Shaping a nanobody against a DUF4176 protein

Our starting design was a 112-residue nanobody, modelled with all three of its binding loops against a DUF4176 domain-containing protein from Bacillota.

The target, possibly one domain of the full protein: MAKQLLPNGSVVTLKGATKKLMTIGIEVEMEGDEKTYDYIAIPYPEGYIDSETMFLFMQEDIENVSFVGFVDAEMQVFRTALEETDENDAEKESDS

The starting nanobody: EVQLVESGGGLVQAGGSLRLSCVASGIRFETVSLAWYRQPPGNERDWVATIGLQKVRYADSVKGRFTVSRDNAKNTLYLQMNSLEPEDTATYYCWDFLLEIWGQGTLVTVSS

Predicted structure:
Amino acid sequence: MAKQLLPNGSVVTLKGATKKLMTIGIEVEMEGDEKTYDYIAIPYPEGYIDSETMFLFMQEDIENVSFVGFVDAEMQVFRTALEETDENDAEKESDS
Amino acid sequence: EVQLVESGGGLVQAGGSLRLSCVASGIRFETVSLAWYRQPPGNERDWVATIGLQKVRYADSVKGRFTVSRDNAKNTLYLQMNSLEPEDTATYYCWDFLLEIWGQGTLVTVSS
Repeated sequence: MAKQLLPNGSVVTLKGATKKLMTIGIEVEMEGDEKTYDYIAIPYPEGYIDSETMFLFMQEDIENVSFVGFVDAEMQVFRTALEETDENDAEKESDS
Repeated sequence: EVQLVESGGGLVQAGGSLRLSCVASGIRFETVSLAWYRQPPGNERDWVATIGLQKVRYADSVKGRFTVSRDNAKNTLYLQMNSLEPEDTATYYCWDFLLEIWGQGTLVTVSS
């Protein structure tokens, strides 16, 4: 389970790719897709182009981190909430 | 090694159908800005369709006739071309914004 996800505003490069991305969301579910993705990101340096030019990926897809986004007490509370959700989902799947 | 591989081109009669594939190999994330372009003989490369995060956008000239779909298990994107016209004759390319590369192209010839 991913529990140390990068904060929003982080700039990364994915394995096999050259284009930089800036993260704008964490633990994203998309309609019509059964997966929960660790991140949604927009292109760097362009930023938001339109709602269809965004990228979904997992923590393990990241090759380099060029910049770690802003972290404060609010971010830490958000991380704690995410960890609780992940623990609940894992308990449901291992239901025995 | 990261590559885009197109396939499925060929000769087809007007009114017929053809299905193109684009596979991104050597990468384990979903590519959501894959675009199809085509280059008619003697002309510039034209935009055909773009696979967005949730919706596909189409050029007006192909809307209603072409459909994009994907197979997440195979990291493969498809271009289903129906009701083909001679004007659809072109080399079809896929391009990925994230990889910043083109495939080598696959030739589609629509005969009257």

We numbered each chain sequentially, without an antibody numbering scheme. In the nanobody's CDR1, Phe29, Glu30 and Ser33 met the target's Asp61, Tyr37 and Phe55, respectively. CDR2 gathered around the target's Glu52, with its Leu53 among nonpolar side chains and its Arg57 paired with target Asp50. In CDR3, Phe97 and Leu98 rested against the target's Lys19 and Phe55.

Nothing was measured in a laboratory: the structures were computed, and each outcome was judged from the predicted interface.

Trial 1. We began with p.Gly52Asn in CDR2, which was predicted to weaken binding greatly. The glycine had only grazed the target's Glu52, and the variant could not be placed reliably. Glycine fits tight spaces and allows unusual backbone angles, and either property may have mattered here. We kept the starting design.

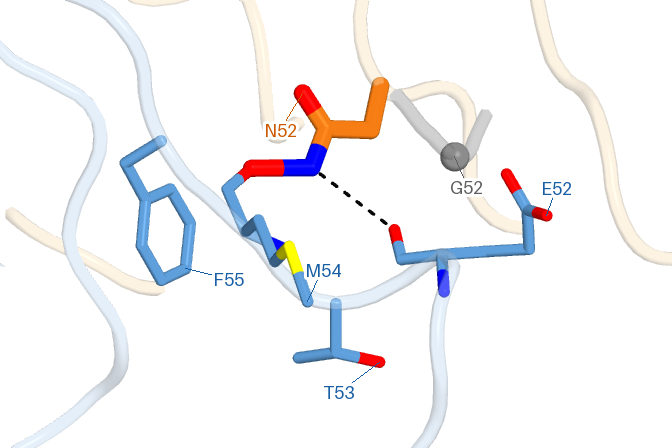
The p.Gly52Asn site near target Glu52, Thr53, Met54 and Phe55, with old side chains in gray, new in orange and target residues in blue. In every panel, a dashed line is a polar contact in that particular model; the text goes by what most predictions agree on, which may be fewer bonds.

Trial 2. Together, p.Phe29Asp and p.Leu53His ranked lower than the starting design. Phe29 had touched target Asp61, while Leu53 had nestled among the target's Met30, Met54 and Leu56. No dependable model emerged. Like charges at the first site or a polar ring at the second could have been responsible.

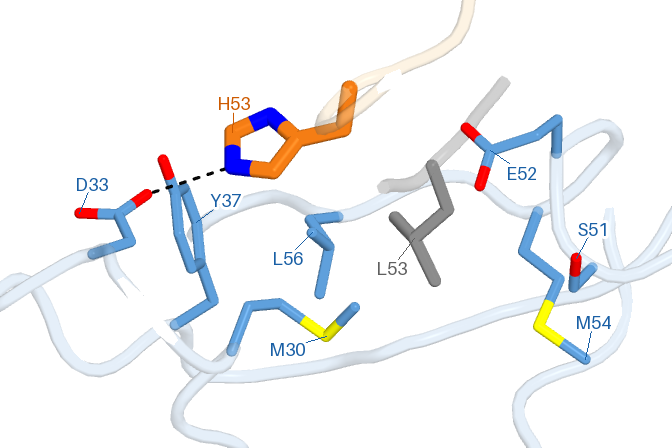
The p.Leu53His mutation amid target Met30, Glu52, Met54 and Leu56.

Trial 3. The pair p.Val32Asn and p.Phe97Tyr was predicted to improve binding. In CDR1, valine had scarcely reached the target, whereas asparagine hydrogen-bonded to the backbone of target Glu52 and Met54 and touched Phe55, which the nanobody's Ser33 released. Tyr97 retained the old ring's contacts with target Lys19, Pro43 and Phe55. The new hydrogen bonds offered a plausible explanation, though neither mutation was tested alone. This became the best design so far.

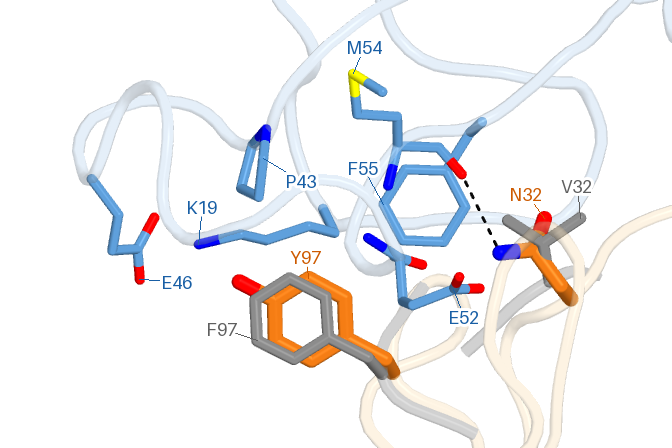
The p.Phe97Tyr and p.Val32Asn mutations with target Lys19, Pro43, Glu52, Met54 and Phe55.

Trial 4. With p.Gln54Met and p.Tyr97Ile, the design ranked lower. The new methionine preserved the glutamine's contact with target Met30 and its backbone bond to Glu52. Isoleucine, however, lost target Pro43 and only brushed Lys19 and Phe55, suggesting that a flat ring covered this surface better. We dropped both mutations.

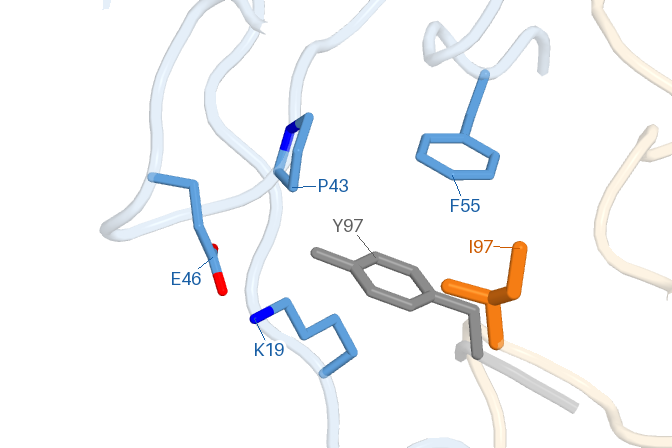
The p.Tyr97Ile mutation beside target Lys19, Pro43 and Phe55.

Trial 5. Combining p.Leu53Pro with p.Tyr97Ile was predicted to impair binding severely. Leu53 had hydrogen-bonded through its backbone to target Glu52, and proline has no amide hydrogen to donate. That, with the loss of the ring at 97, may explain why the complex could not be modelled with confidence.

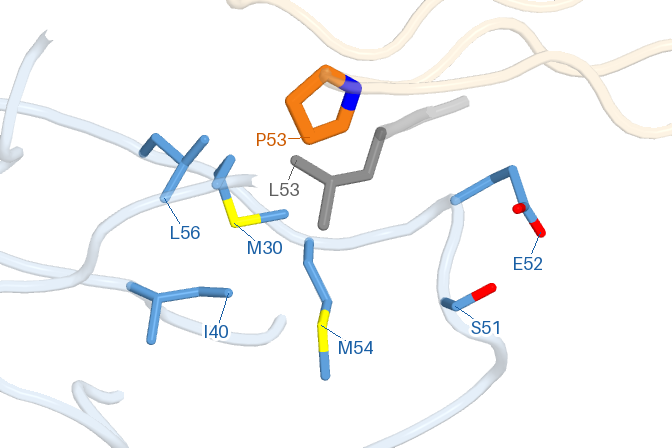
The p.Leu53Pro mutation near target Met30, Glu52, Met54 and Leu56.

Trial 6. On its own, p.Leu98Pro in CDR3 ranked far lower. Proline still touched the target's Lys19, Leu21 and Phe55, but the leucine's backbone hydrogen bonds with Thr18 and Lys19 disappeared. The nanobody's Leu53 also lost its bond to the backbone of target Glu52. New CDR1 contacts did not compensate, so backbone pairing appeared to matter alongside nonpolar contact.

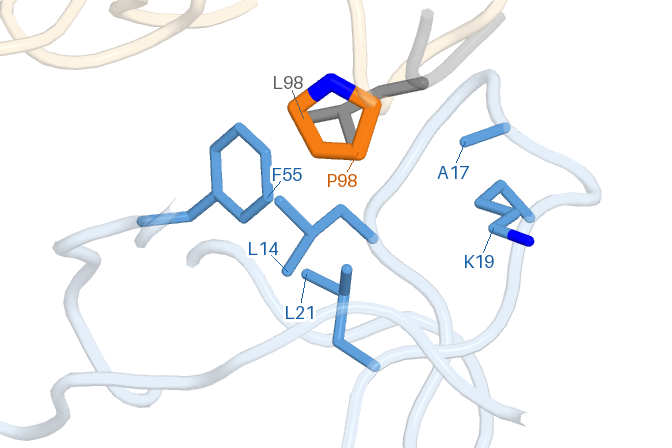
The p.Leu98Pro mutation facing target Lys19, Leu21 and Phe55.

Trial 7. Next came p.Tyr97Glu with p.Leu98Glu, for which predicted binding weakened sharply. The original residues had covered the target's Pro43, Leu21 and Phe55, and the variant had no reliable placement. Burying carboxylates against that greasy surface was probably too costly, even with target Lys19 nearby.

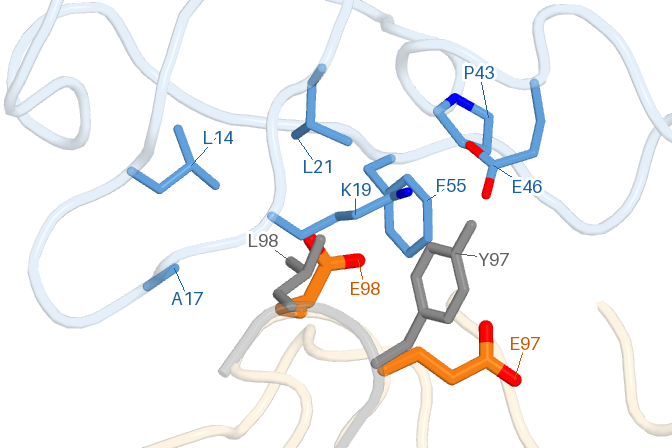
The p.Leu98Glu and p.Tyr97Glu variant laid onto the earlier design's pose, near target Lys19, Leu21, Pro43 and Phe55.

Trial 8. The mutations p.Leu53Ile and p.Leu98Asn ranked far below the best design so far. Both leucines had supplied nonpolar contacts and backbone bonds, and without them the binding mode was uncertain. Isoleucine branches closer to the backbone and asparagine is polar, so either might have fitted poorly.

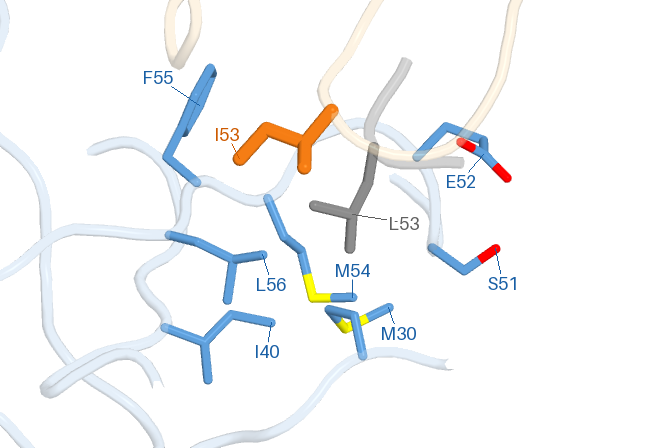
The p.Leu53Ile mutation near target Met30, Met54 and Leu56, with the variant laid onto the earlier design's pose.

Trial 9. The single mutation p.Leu99Gln in CDR3 was predicted to strengthen binding. Glutamine kept the contact with target Gly16 and the backbone bond to Thr18, while giving up Ala17. Elsewhere, the nanobody's Arg28 gained a salt bridge to target Asp61, though it also approached the like-charged Lys35. Its Ser33 regained target Phe55, and its Asn32 let go of Phe55 and Met54. Leucine seemed dispensable here, although the local contacts did not explain the gain. We carried Gln99 forward.

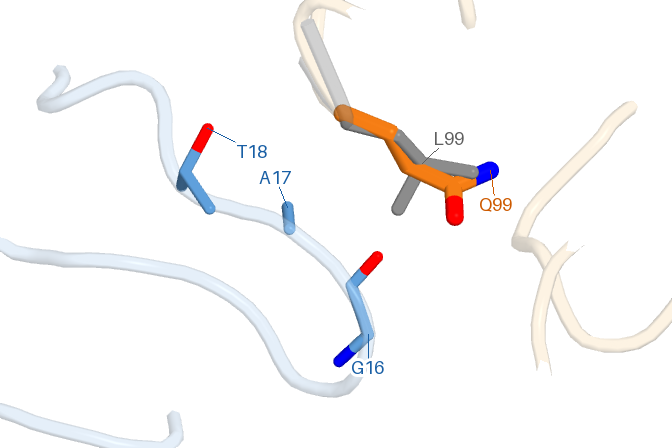
The p.Leu99Gln mutation alongside target Gly16, Ala17 and Thr18.

Trial 10. Adding p.Gln54Thr and p.Gln99Ala ranked the design higher. Threonine gave up target Met30 but added a side-chain hydrogen bond to Glu52 beside the existing backbone one. Alanine kept only its backbone bond to target Thr18, while the framework's Val2 took up the contact with Gly16. A hydroxyl suits a carboxylate partner, but the credit belonged to the pair, and we kept both.

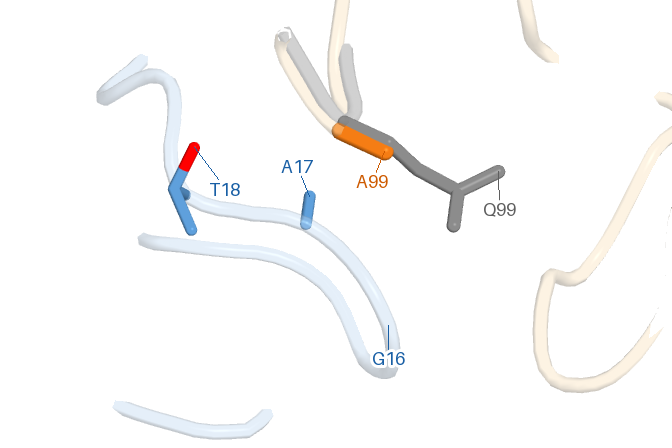
The p.Gln99Ala mutation beside target Gly16, Ala17 and Thr18.

Trial 11. With p.Gly52Trp, predicted binding was greatly impaired. Where glycine had hardly touched anything, tryptophan reached the target's Met30, Ile40, Glu52, Met54 and Leu56. Yet the nanobody's neighbouring Leu53 lost its hydrogen bonds and contact with target Glu52. The ring apparently bought its contacts by disturbing a more valuable arrangement.

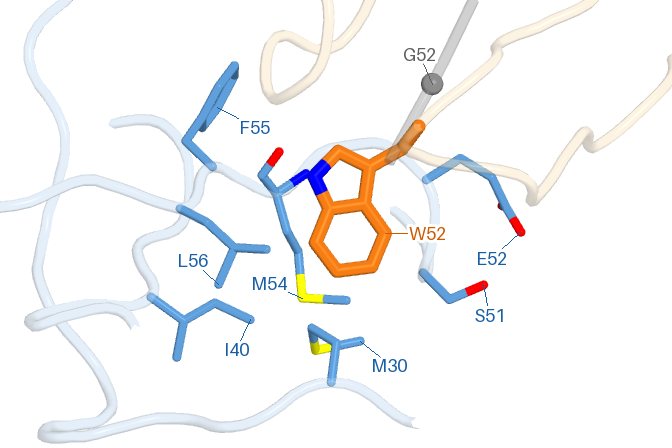
The p.Gly52Trp mutation among target Met30, Ile40, Glu52, Met54 and Leu56.

Trial 12. Pairing p.Glu30Arg with p.Leu98Tyr gave a much lower ranking. Glu30 had by now no stable partner, and arginine reached the target's Leu14 and Lys15. Tyrosine touched more of the target than leucine had, but lost the backbone pairing with Thr18 and Lys19. The nanobody shifted, separating its Arg57 from target Asp50 and its Tyr97 from Lys19 and Pro43. The larger residues may not have fitted the original arrangement.

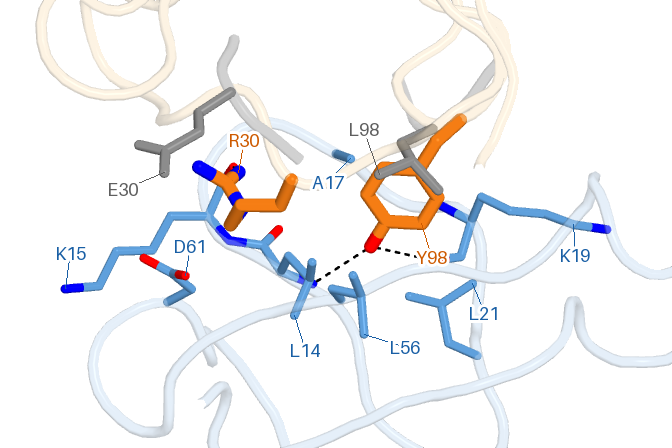
The p.Leu98Tyr and p.Glu30Arg mutations near target Leu14, Lys15, Lys19 and Leu21.

Trial 13. Introducing p.Asn32Tyr and restoring the original ring with p.Tyr97Phe was predicted to weaken binding. Asn32 had been only skimming target Phe55, and tyrosine found no lasting contact. Phe97 met the same target residues as Tyr97, so the contacts offered little explanation. Asn32 and Tyr97 stayed.

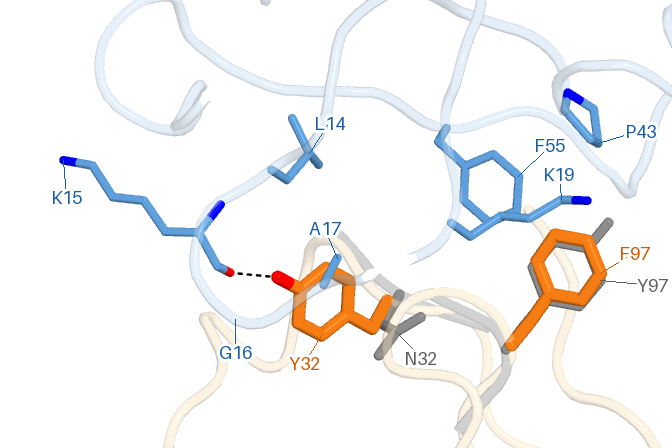
The p.Tyr97Phe and p.Asn32Tyr mutations with target Lys19, Pro43 and Phe55.

Trial 14. In CDR2, p.Lys55His plus p.Arg57Asn ranked lower. Histidine kept the lysine's contacts with target Glu52 and added a hydrogen bond, but asparagine lost the arginine's salt bridge to Asp50. The nanobody's Leu53 also slipped off target Met54. Removing positive charge beside an acidic loop was a likely cause.

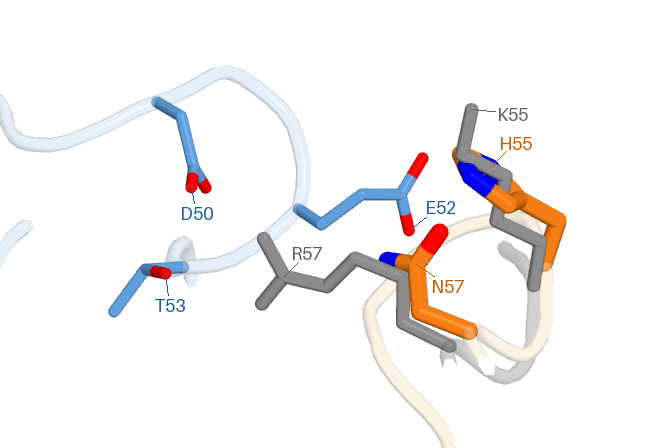
The p.Lys55His and p.Arg57Asn mutations opposite target Asp50, Glu52 and Thr53.

Trial 15. A large drop in predicted binding followed p.Gly52Gln with p.Leu98Trp. Gly52 had sat at the edge of target Glu52, and Leu98 against Lys19, Leu21 and Phe55. The variant yielded no trustworthy complex, and added bulk at either site could have been the reason.

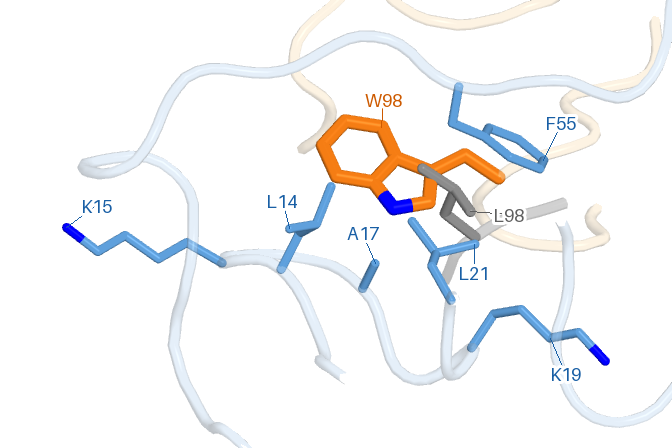
The p.Leu98Trp mutation near target Leu14, Lys19, Leu21 and Phe55.

Trial 16. The combination of p.Thr31Arg and p.Leu98Val was predicted to impair binding. In CDR1, arginine traded the threonine's contact with target Phe57 for Tyr37, Leu56 and a salt bridge to Asp33. The shorter valine kept target Phe55 and the backbone bond with Lys19, but lost Leu21 and the bond with Thr18. Those losses may have outweighed the new charge pair.

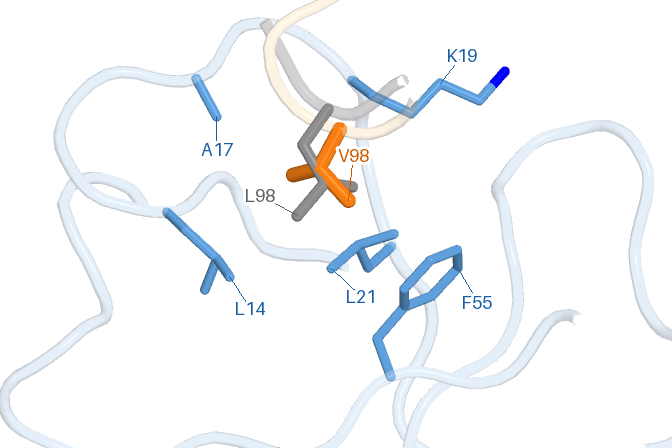
The p.Leu98Val mutation facing target Lys19, Leu21 and Phe55.

Trial 17. Changing CDR1 with p.Phe29Ile and p.Glu30Lys ranked the design higher. Neither old residue had a persistent contact, nor did isoleucine, and lysine merely brushed target Asp33 and Tyr37. However, the nanobody's Thr31 gained target Tyr37 and a hydrogen bond to the backbone of Leu56, while its Glu100 settled against Thr18. The benefit may have been indirect, through loop shape or a friendlier charge near target Asp33. Both mutations entered the best design so far.

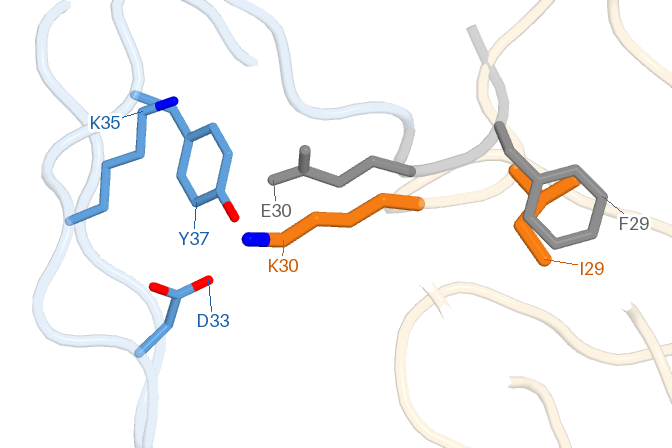
The p.Glu30Lys and p.Phe29Ile mutations near target Asp33, Lys35 and Tyr37.

Trial 18. By itself, p.Leu53Val was predicted to weaken binding. Valine preserved the backbone bonds to target Glu52 and touched Met54 and Leu56, but no longer reached Met30. The nanobody's Thr31 also lost target Tyr37 and Leu56. Leucine's length and shape seemed to suit this patch better, so it stayed.

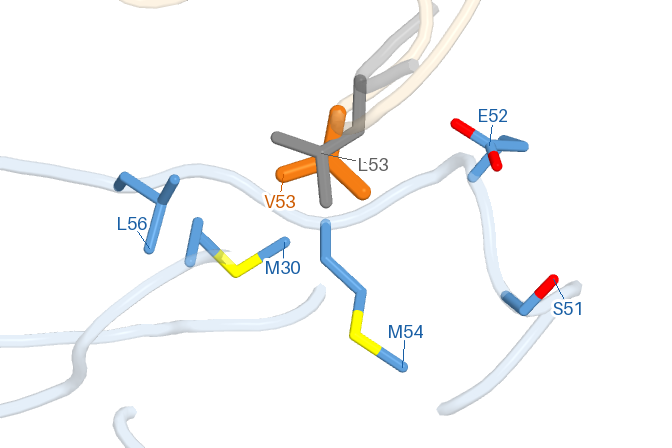
The p.Leu53Val mutation among target Met30, Glu52, Met54 and Leu56.

Trial 19. With p.Gly52Leu and p.Lys55Tyr, the design ranked far lower. Both original residues had bordered target Glu52, the lysine bonding to it through its backbone, and the variant's position was unresolved. This agreed with the other replacements of Gly52, although the lysine's loss may have contributed.

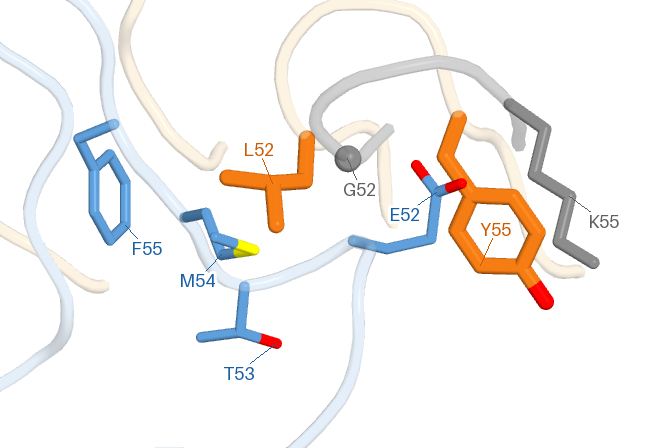
The p.Lys55Tyr and p.Gly52Leu variant laid onto the earlier design's pose, beside target Glu52, Thr53, Met54 and Phe55.

The best design overall came from trial 17. It ranked far above the start, had a confidently predicted interface, and carried p.Phe29Ile, p.Glu30Lys, p.Val32Asn, p.Gln54Thr, p.Phe97Tyr and p.Leu99Ala.

Its sequence: EVQLVESGGGLVQAGGSLRLSCVASGIRIKTNSLAWYRQPPGNERDWVATIGLTKVRYADSVKGRFTVSRDNAKNTLYLQMNSLEPEDTATYYCWDYLAEIWGQGTLVTVSS

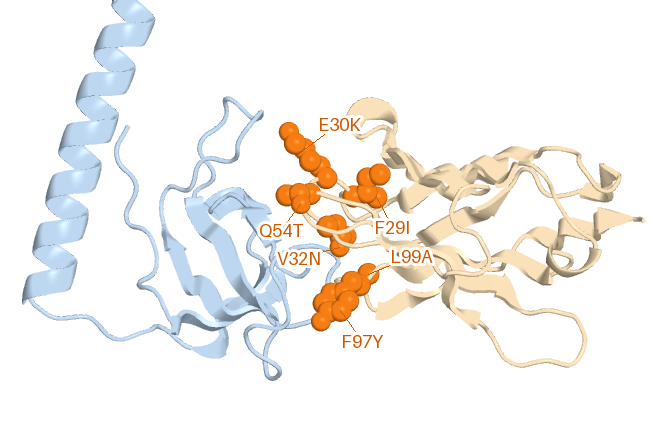
The whole final complex, with the target in pale blue, the nanobody in pale orange and side chains differing from the start as orange spheres.

So what did this target want? In CDR2, the predictions favored glycine at 52 and leucine at 53, the latter reaching target Met30 and Leu56 while its backbone bonded to Glu52. They also favored a small hydrogen-bonding residue at 54 and positive charges at 55 and 57, facing the target's Glu52 and Asp50, though these preferences came from paired mutations.

In CDR3, they favored an aromatic ring at 97 over target Lys19, Pro43 and Phe55, and leucine at 98, meeting Leu21 and Phe55 with its backbone paired to Thr18 and Lys19. Alanine sufficed at 99. CDR1 added support through Arg28 at target Asp61 and Thr31 at Tyr37 and Leu56, while the roles of its Ile29, Lys30 and Asn32 were less clear.

The predictions argued against any side chain tried at nanobody position 52, against proline where the backbone formed hydrogen bonds, and against polar, shorter or bulkier replacements for Leu53 and Leu98. Above all, they disfavored gaining contacts at the expense of the backbone pairing in CDR2 and CDR3.